# Mutational analysis of a minibinder against nucleoside 2-deoxyribosyltransferase

The target was a nucleoside 2-deoxyribosyltransferase from Alphaproteobacteria.

Target sequence: MRIYLSGPISGASCEEIADWRMQAAAMLPAGVDVYDPASSPYDAELASDVPKTPSAALARLMHGRLVVDRNKHIIQSSDVMLANFLHSDRASIGSIGEIFWANAFRIPIVIVREQSGNVHDHAMLNAIASVVTSSLEGGCEAALNILGTDARVGGHG

Starting binder sequence: EKEIDYFERIEGIIVIINNVFRENGDLYIKIVAHKKDKNKWFSEFEFYLVDESLSEEENLEKAKEIAKELVKEVEEEYLEYKKELEQ

Folding the sequences together gives this model.
Amino acid sequence: MRIYLSGPISGASCEEIADWRMQAAAMLPAGVDVYDPASSPYDAELASDVPKTPSAALARLMHGRLVVDRNKHIIQSSDVMLANFLHSDRASIGSIGEIFWANAFRIPIVIVREQSGNVHDHAMLNAIASVVTSSLEGGCEAALNILGTDARVGGHG
Amino acid sequence: EKEIDYFERIEGIIVIINNVFRENGDLYIKIVAHKKDKNKWFSEFEFYLVDESLSEEENLEKAKEIAKELVKEVEEEYLEYKKELEQ
Repeated sequence: MRIYLSGPISGASCEEIADWRMQAAAMLPAGVDVYDPASSPYDAELASDVPKTPSAALARLMHGRLVVDRNKHIIQSSDVMLANFLHSDRASIGSIGEIFWANAFRIPIVIVREQSGNVHDHAMLNAIASVVTSSLEGGCEAALNILGTDARVGGHG
Repeated sequence: EKEIDYFERIEGIIVIINNVFRENGDLYIKIVAHKKDKNKWFSEFEFYLVDESLSEEENLEKAKEIAKELVKEVEEEYLEYKKELEQ
């Protein structure tokens, strides 16, 4: 069973990217495969280079396509998407795209965001989420309830 | 703030009534039913327009009635998929 972690990468600090993903992995039982796309070195490289020649610009574009196609494949083989937008003050285009792929694949989607004031409180995301909750712990609980694992039977607080 | 947080598993189908949102002044509850078989999900959903003149419990009961129909739809989709695999 796989949980796909989705959340802001571009424009976020390394701490902002890593901290909640590590917390989620620690809350989830060892039998659950927690996929974290932010642990891929290709995603970090995508954010770092300014192309100086036409061939460098093409290489960056082809690298971006590779990342997109890889993540699509992994989402397609995942069982639940956990999308965390806590403390996010700008729209995450990458995470929104991943959510729509999960929706197209009929994969259940758990969105974690503040009850009010989050930019991801949007009609289209509200329409496609299976669960919307305001804590990372609540998001992990919802994901385990959807998976139906014995490790977390009854969804606790 | 209170949240609707209803999860029920009926014959391998998870029913979720949790997602409540407001759109253009109207309040909606999303009702979903999911079934997993190996590496494939079968899912159906519906939106219930909340009757704000009713209690939260009354609206939840109406949403649960819709969920029963979604469970039937998910089961039918799953059975059709299994028939195709036998061919």

All structures and binding effects described here were predicted by computation, and none was measured in a laboratory.

## 1. E3I

The first mutation replaced Glu3, in a loop near the binder's N-terminus, which grazed the target's Gln115, Thr133 and Ser134. Predicted binding was unchanged, and the starting design remained the current lead. Ile3 made no lasting contact, and binder Lys30 lost its hydrogen bond to the backbone of target Ala129. In this pose, the glutamate apparently contributed too little to be missed.

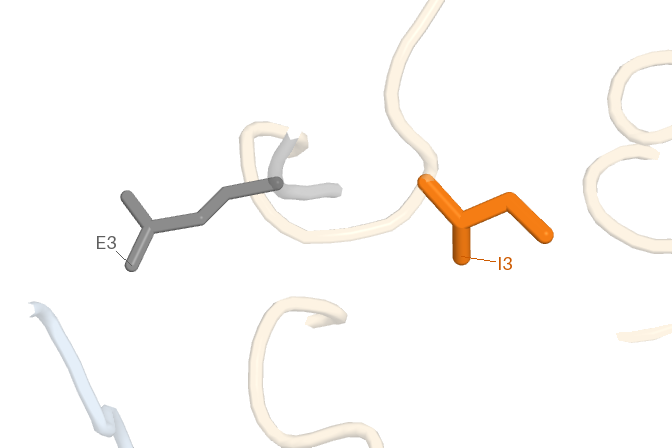
Close-up of E3I, with the old binder laid onto the new pose, the old side chain gray and the new one orange; target residues, blue in these views, are too distant to be drawn here. Dashes in these pictures mark polar contacts in a single prediction; the text follows the consensus of the predictions, so the two can differ.

## 2. K30I

Lys30, on the binder's third strand, hydrogen-bonded to the backbone of target Ala127, Ile128 and Ala129 and rested against Ala127. Isoleucine was predicted to be harmless here, but was not adopted. It retained only the contact with Ala127, suggesting that the lysine's hydrogen bonds had offered little net benefit.

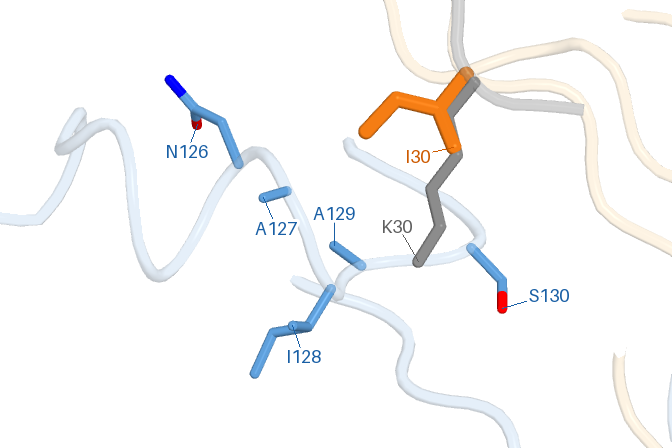
The K30I site with target residues Asn126 to Ser130.

## 3. N24D

Asn24 lay in a binder loop and had no consistent contact with the target. Aspartate left predicted binding unchanged, and the current lead stood. Asp24 also stayed clear of the target, so its charge presumably had nothing to attract or repel.

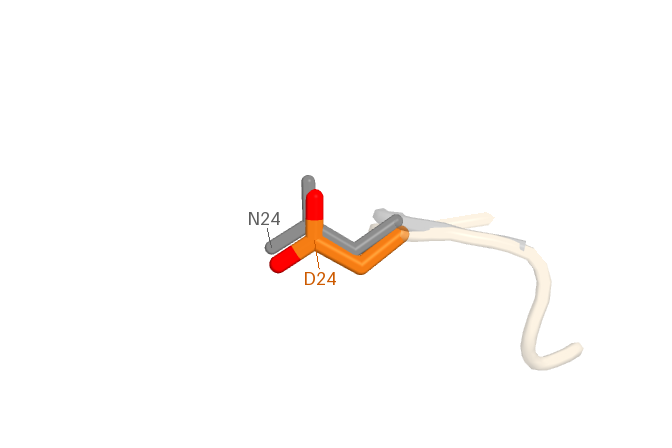
The N24D site, with no target residue near enough to be drawn.

## 4. I14L

On the binder's second strand, Ile14 brushed Asn145 and Ile146 of a target helix. The leucine mutant matched the current lead in predicted affinity and was set aside. Leu14 settled against Ile146, and the two equally sized aliphatic side chains seemed interchangeable.

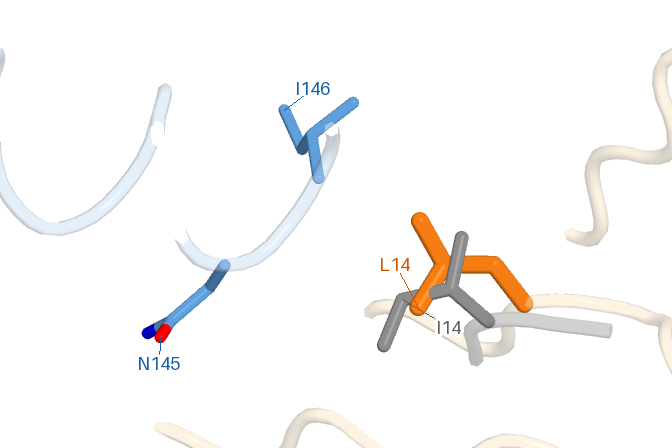
I14L beside target Asn145 and Ile146.

## 5. I16V

Ile16, further along that strand, lay against the target's Ser130 and Ile146. Shortening it to valine was predicted to be harmless, and the lead did not change. Val16 reached Ser130, Val131 and Ile146 only lightly, so a snug fit here was apparently not essential.

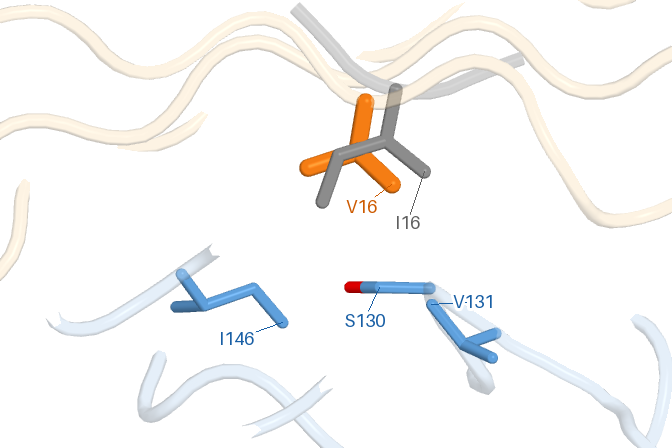
I16V with target Ser130, Val131 and Ile146.

## 6. K30R

This mutant placed arginine at binder position 30, where lysine had bonded to the target backbone from Ala127 to Ala129. Predicted binding was improved, and the mutant became the current lead.

Arg30 hydrogen-bonded to the backbone of target Asn126 and Ala129 and lay along Ala129 and Ser130. Binder Asn19 gave up its bonds to those same backbone positions, and binder Trp41 lost its packing against target Asp79. A guanidinium group can bridge backbone carbonyls while offering a flat face for packing. That combination may explain why arginine gained where lysine and isoleucine had been equivalent.

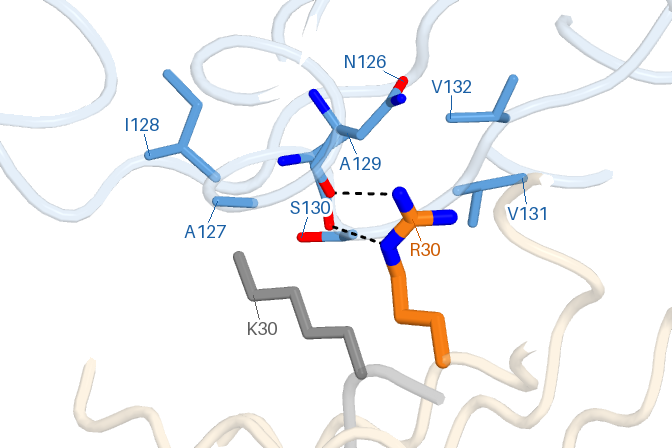
K30R alongside the target segment from Asn126 to Val132.

## 7. F21Y

Phe21, on the binder's second strand, leaned against target Asn126. With tyrosine, predicted affinity was neither higher nor lower, and the K30R design remained the lead. Tyr21 made the same contact, and its hydroxyl found no evident partner.

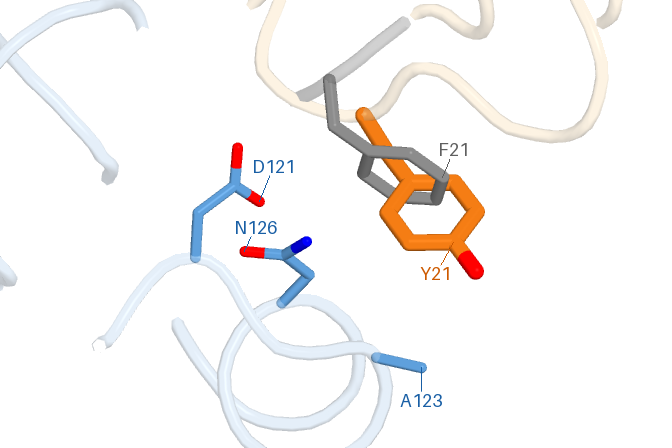
F21Y near target Asp121, Ala123 and Asn126.

## 8. I14F

Binder Ile14, in marginal contact with target Asn145 and Ile146, was next changed to phenylalanine. Predicted binding was reduced, and the mutation was discarded. The ring only skimmed Ile146, while binder Phe7 lost contact with target Val131. Since leucine had been tolerated, the larger, more rigid side chain may have disturbed the neighboring packing.

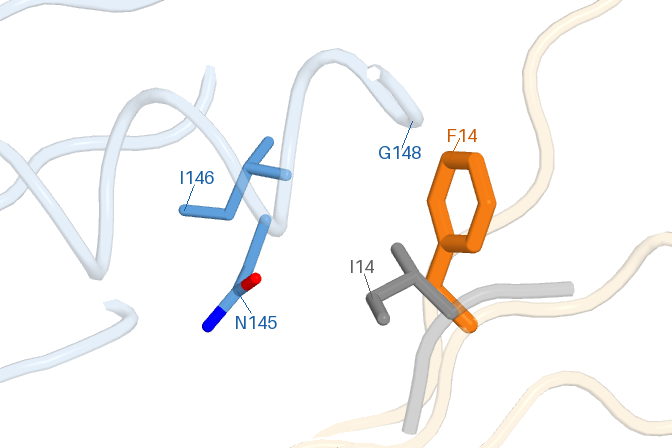
I14F with target Asn145, Ile146 and Gly148.

## 9. F21S

Serine replaced the binder's Phe21, removing the ring that rested on target Asn126. The mutation was predicted to be helpful and joined K30R in the current lead.

Ser21 made only glancing contact with the target's Arg113, Gln115, Asp121 and Asn126. Elsewhere, binder Asp5 gained a hydrogen bond to target Thr133, and binder Ile14 closed against target Asn145. A small hydroxyl side chain probably suited this polar, charged patch better than either aromatic ring, and may have let the binder settle differently.

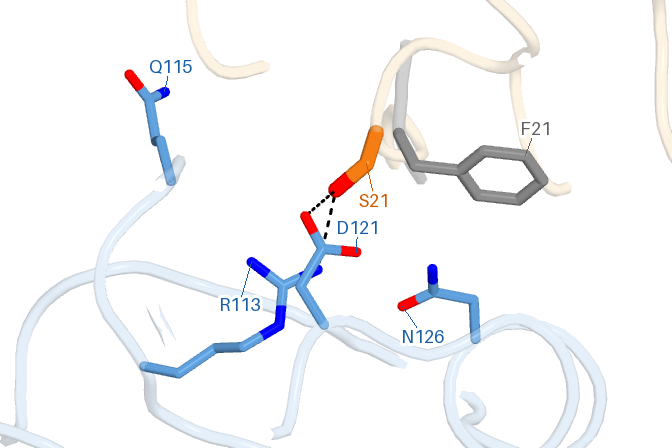
F21S facing target Arg113, Gln115, Asp121 and Asn126.

## 10. I29L

Ile29, on the binder's third strand, did not engage the target in any sustained way. Leucine made no difference to predicted binding and was not retained. Leu29 likewise stayed out of the interface, where so conservative an exchange would be expected to matter little.

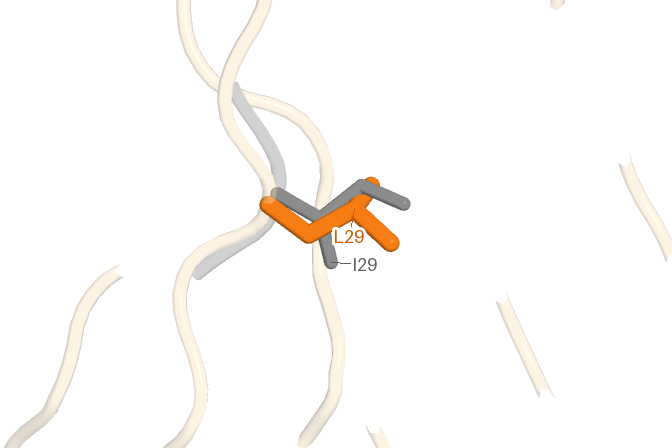
The I29L site, with no target residue close enough to show.

## 11. D5V

Asp5, on the binder's first strand, hydrogen-bonded to target Thr133 in the current lead. With valine in its place, predicted affinity was much higher. This mutant, carrying K30R, F21S and D5V, became the new lead.

Val5 touched the target's Val131 and Thr133 only lightly. Binder Phe7 lost its packing against target Val131, as did binder Trp41 against target Arg106, so the contacts did not explain the size of the gain. Valine favors strand conformations and may have steadied the binder. It may also have avoided the cost of stripping water from a carboxylate beside a partly nonpolar surface.

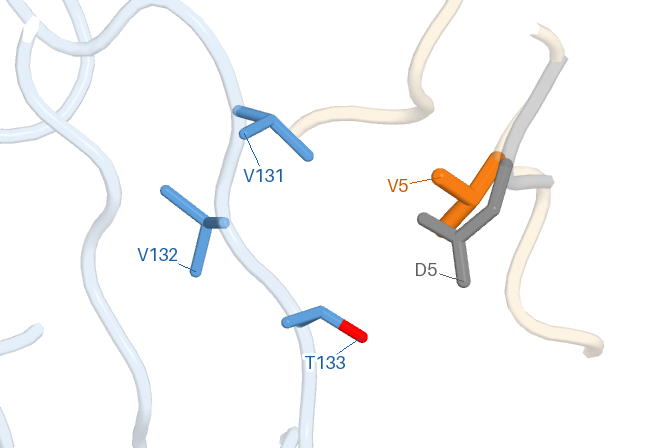
D5V next to target Val131, Val132 and Thr133.

## 12. S43D

Ser43, on the binder's fourth strand, was by now only loosely in touch with target Arg106. Aspartate was predicted to be harmful, and the current lead was kept.

Asp43 did form a salt bridge with Arg106, and binder Trp41 gained packing against target Asp79, Arg106 and Ile107. However, Trp41 lost its hydrogen bond to the Asp79 backbone, and binder Ile14 came away from target Asn145 and Ile146. The new ion pair appeared to shift the binder at a cost greater than its benefit.

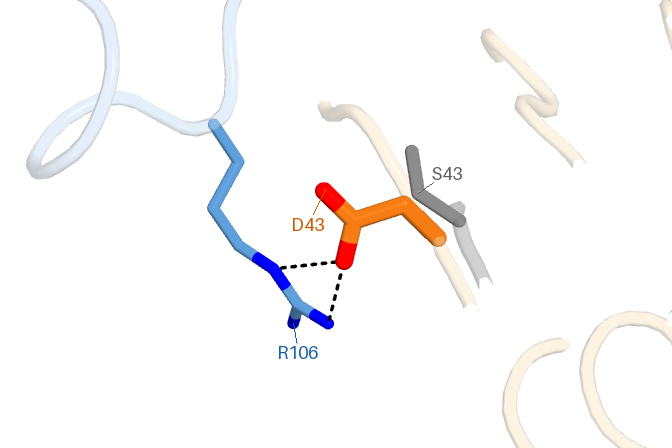
S43D with target Arg106.

## 13. N18Y

From the binder's second strand, Asn18 sat against target Val131 and hydrogen-bonded to the backbone of Val132. Tyrosine sharply reduced predicted binding and was rejected. The mutant could not be placed reliably on the target, so its contacts were unknown. Plausibly, the ring was too large for a site where a compact amide had bonded to the target strand.

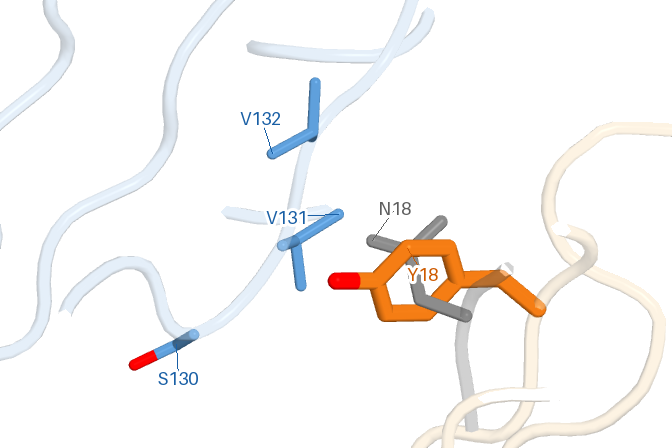
N18Y near target Ser130, Val131 and Val132.

## 14. F7S

Phe7, on the binder's first strand, covered Ala142 and Asn145 of the target helix. Predicted affinity was lower for the serine mutant, which was not carried forward.

Ser7 hydrogen-bonded to Asn145, and binder Val5 moved against target Val131, but the packing against Ala142 was gone. Binder Ser21 also lost the hydrogen bonds to target Arg113 and Asp121 that it had acquired in the current lead. A small polar group was probably a poor substitute for a broad nonpolar face.

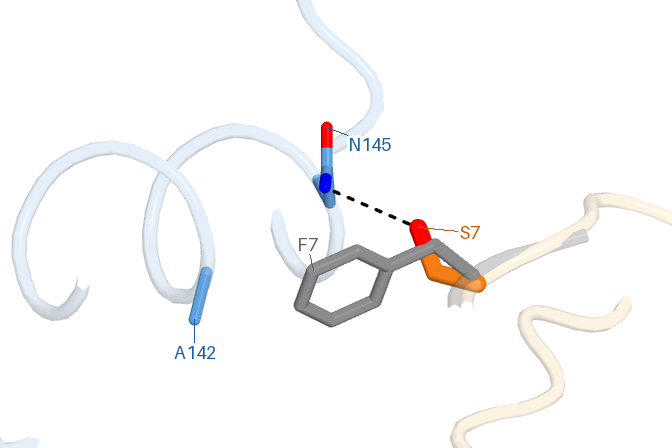
F7S with target Ala142 and Asn145.

## 15. H34I

His34, on the binder's third strand, nestled against target Pro108 and Ser130 and hydrogen-bonded to the latter. Isoleucine was predicted to be strongly harmful, leaving the lead as it was.

Ile34 kept only the Pro108 contact. Although binder Trp41 regained packing against target Asp79, binder Ile14 left target Asn145, and binder Ser21 lost its bonds to target Arg113 and Asp121. The imidazole's ability both to pack and to hydrogen-bond likely helped position the whole binder.

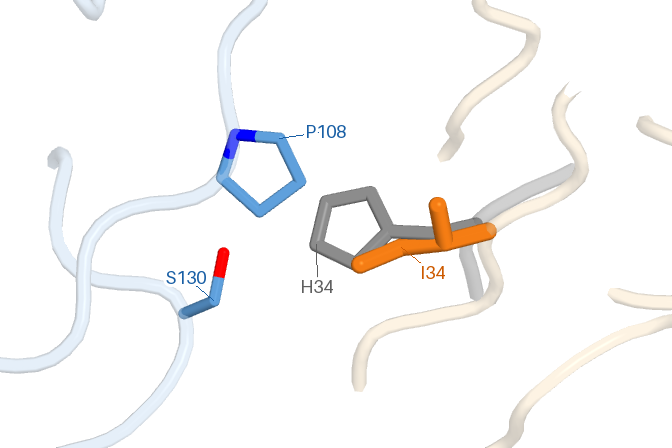
H34I with target Pro108 and Ser130.

## 16. E3R

The next mutation put arginine at binder position 3. In the current lead, Glu3 lay against target Thr133 and hydrogen-bonded to Thr133 and Ser134, including the Ser134 backbone. Predicted binding was greatly reduced, and the mutant was dropped.

Arg3 rested on target Val132 without those bonds and brought its positive charge close to target Arg113, a likely source of repulsion. The earlier tolerance of isoleucine probably reflected a pose in which Glu3 had not yet engaged.

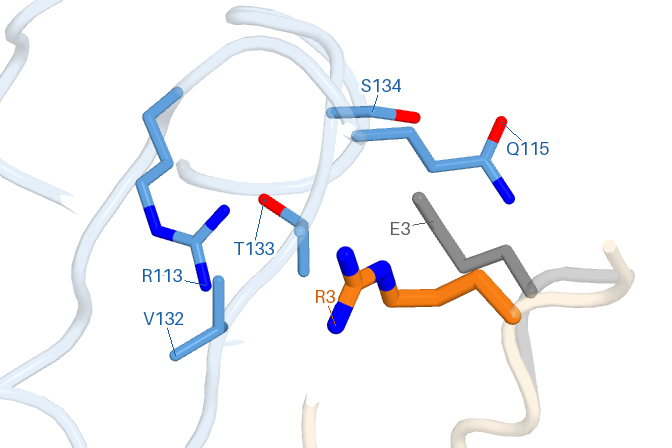
E3R among target Arg113, Gln115, Val132, Thr133 and Ser134.

## 17. F7H

Histidine was substituted for binder Phe7, whose ring lay over target Ala142 and Asn145. Predicted affinity was far lower, and the current lead was retained. His7 packed and hydrogen-bonded with Asn145 but no longer covered Ala142. As with serine, a polar bond did not seem to compensate for lost hydrophobic contact, though the contacts did not show why histidine fared worse.

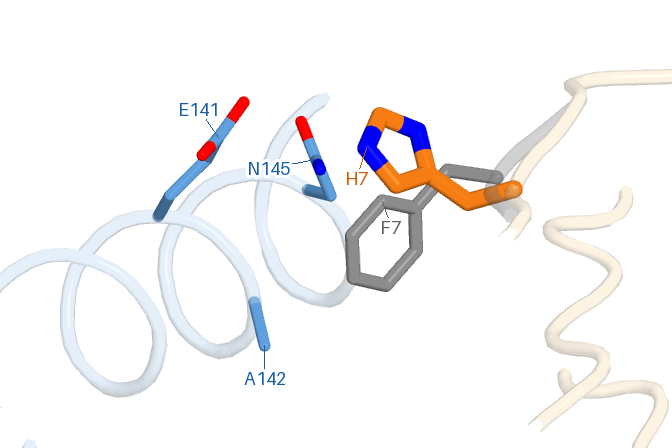
F7H beside target Glu141, Ala142 and Asn145.

## 18. E3N

Binder Glu3, with its hydrogen bonds to target Thr133 and Ser134, was exchanged for asparagine. This mutation was predicted to be very harmful and was not kept.

Asn3 merely brushed the target's Gln115, Val132, Thr133 and Ser134. Binder Trp41 regained contact with target Arg106, but binder Val20 left target Asn126, and binder Ser21 lost its bonds to target Arg113 and Asp121. Because a neutral residue also fared badly, repulsion was unlikely to be the whole explanation for E3R. This pose seemed to depend on glutamate's reach and hydrogen-bond-accepting carboxylate.

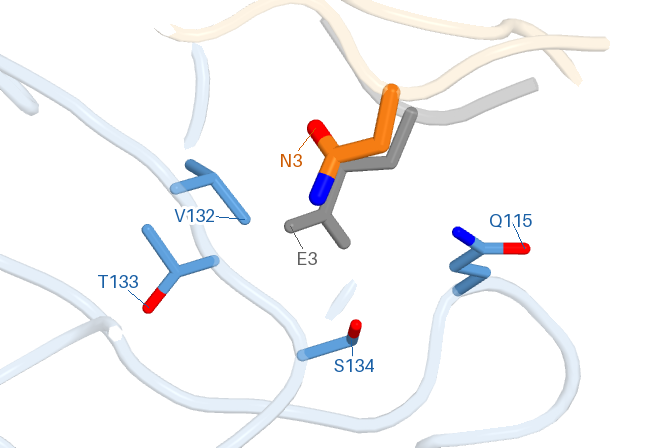
E3N with target Gln115, Val132, Thr133 and Ser134.

## The final design and the target's preferences

The best design combined K30R, F21S and D5V. Its predicted binding was greatly improved over the starting design, and its interface was modelled with confidence.

Final binder sequence: EKEIVYFERIEGIIVIINNVSRENGDLYIRIVAHKKDKNKWFSEFEFYLVDESLSEEENLEKAKEIAKELVKEVEEEYLEYKKELEQ

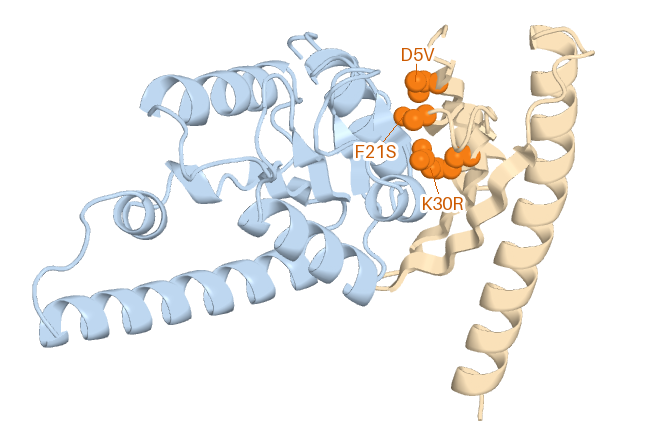
The whole final complex, with the target pale blue, the binder pale orange and the side chains that differ from the start shown as orange spheres.

Along the target segment from Asn126 to Ser134, the predictions favored well-placed hydrogen bonds. The binder supplied Arg30 for the backbone of Asn126 and Ala129, His34 for Ser130 and nearby Pro108, a compact Asn18 for the Val132 backbone, and Glu3 for Thr133 and Ser134. Beside target Arg113 and Asp121, a small polar serine at binder position 21 was preferred to an aromatic ring.

Toward target Val131 and the helix bearing Ala142, Asn145 and Ile146, the predictions favored nonpolar binder residues: valine at position 5, phenylalanine at 7, and modest aliphatic side chains at 14 and 16. The binder's Arg9, Lys36, Trp41 and Phe47 also contacted the target but were never mutated, so their importance remained untested.

The predictions argued against bulky rings at binder positions 14 and 18, polar replacements for Phe7, isoleucine for His34, and the loss of Glu3 once it was engaged. They also disfavored aspartate at binder position 43, where a new salt bridge came at the expense of contacts elsewhere.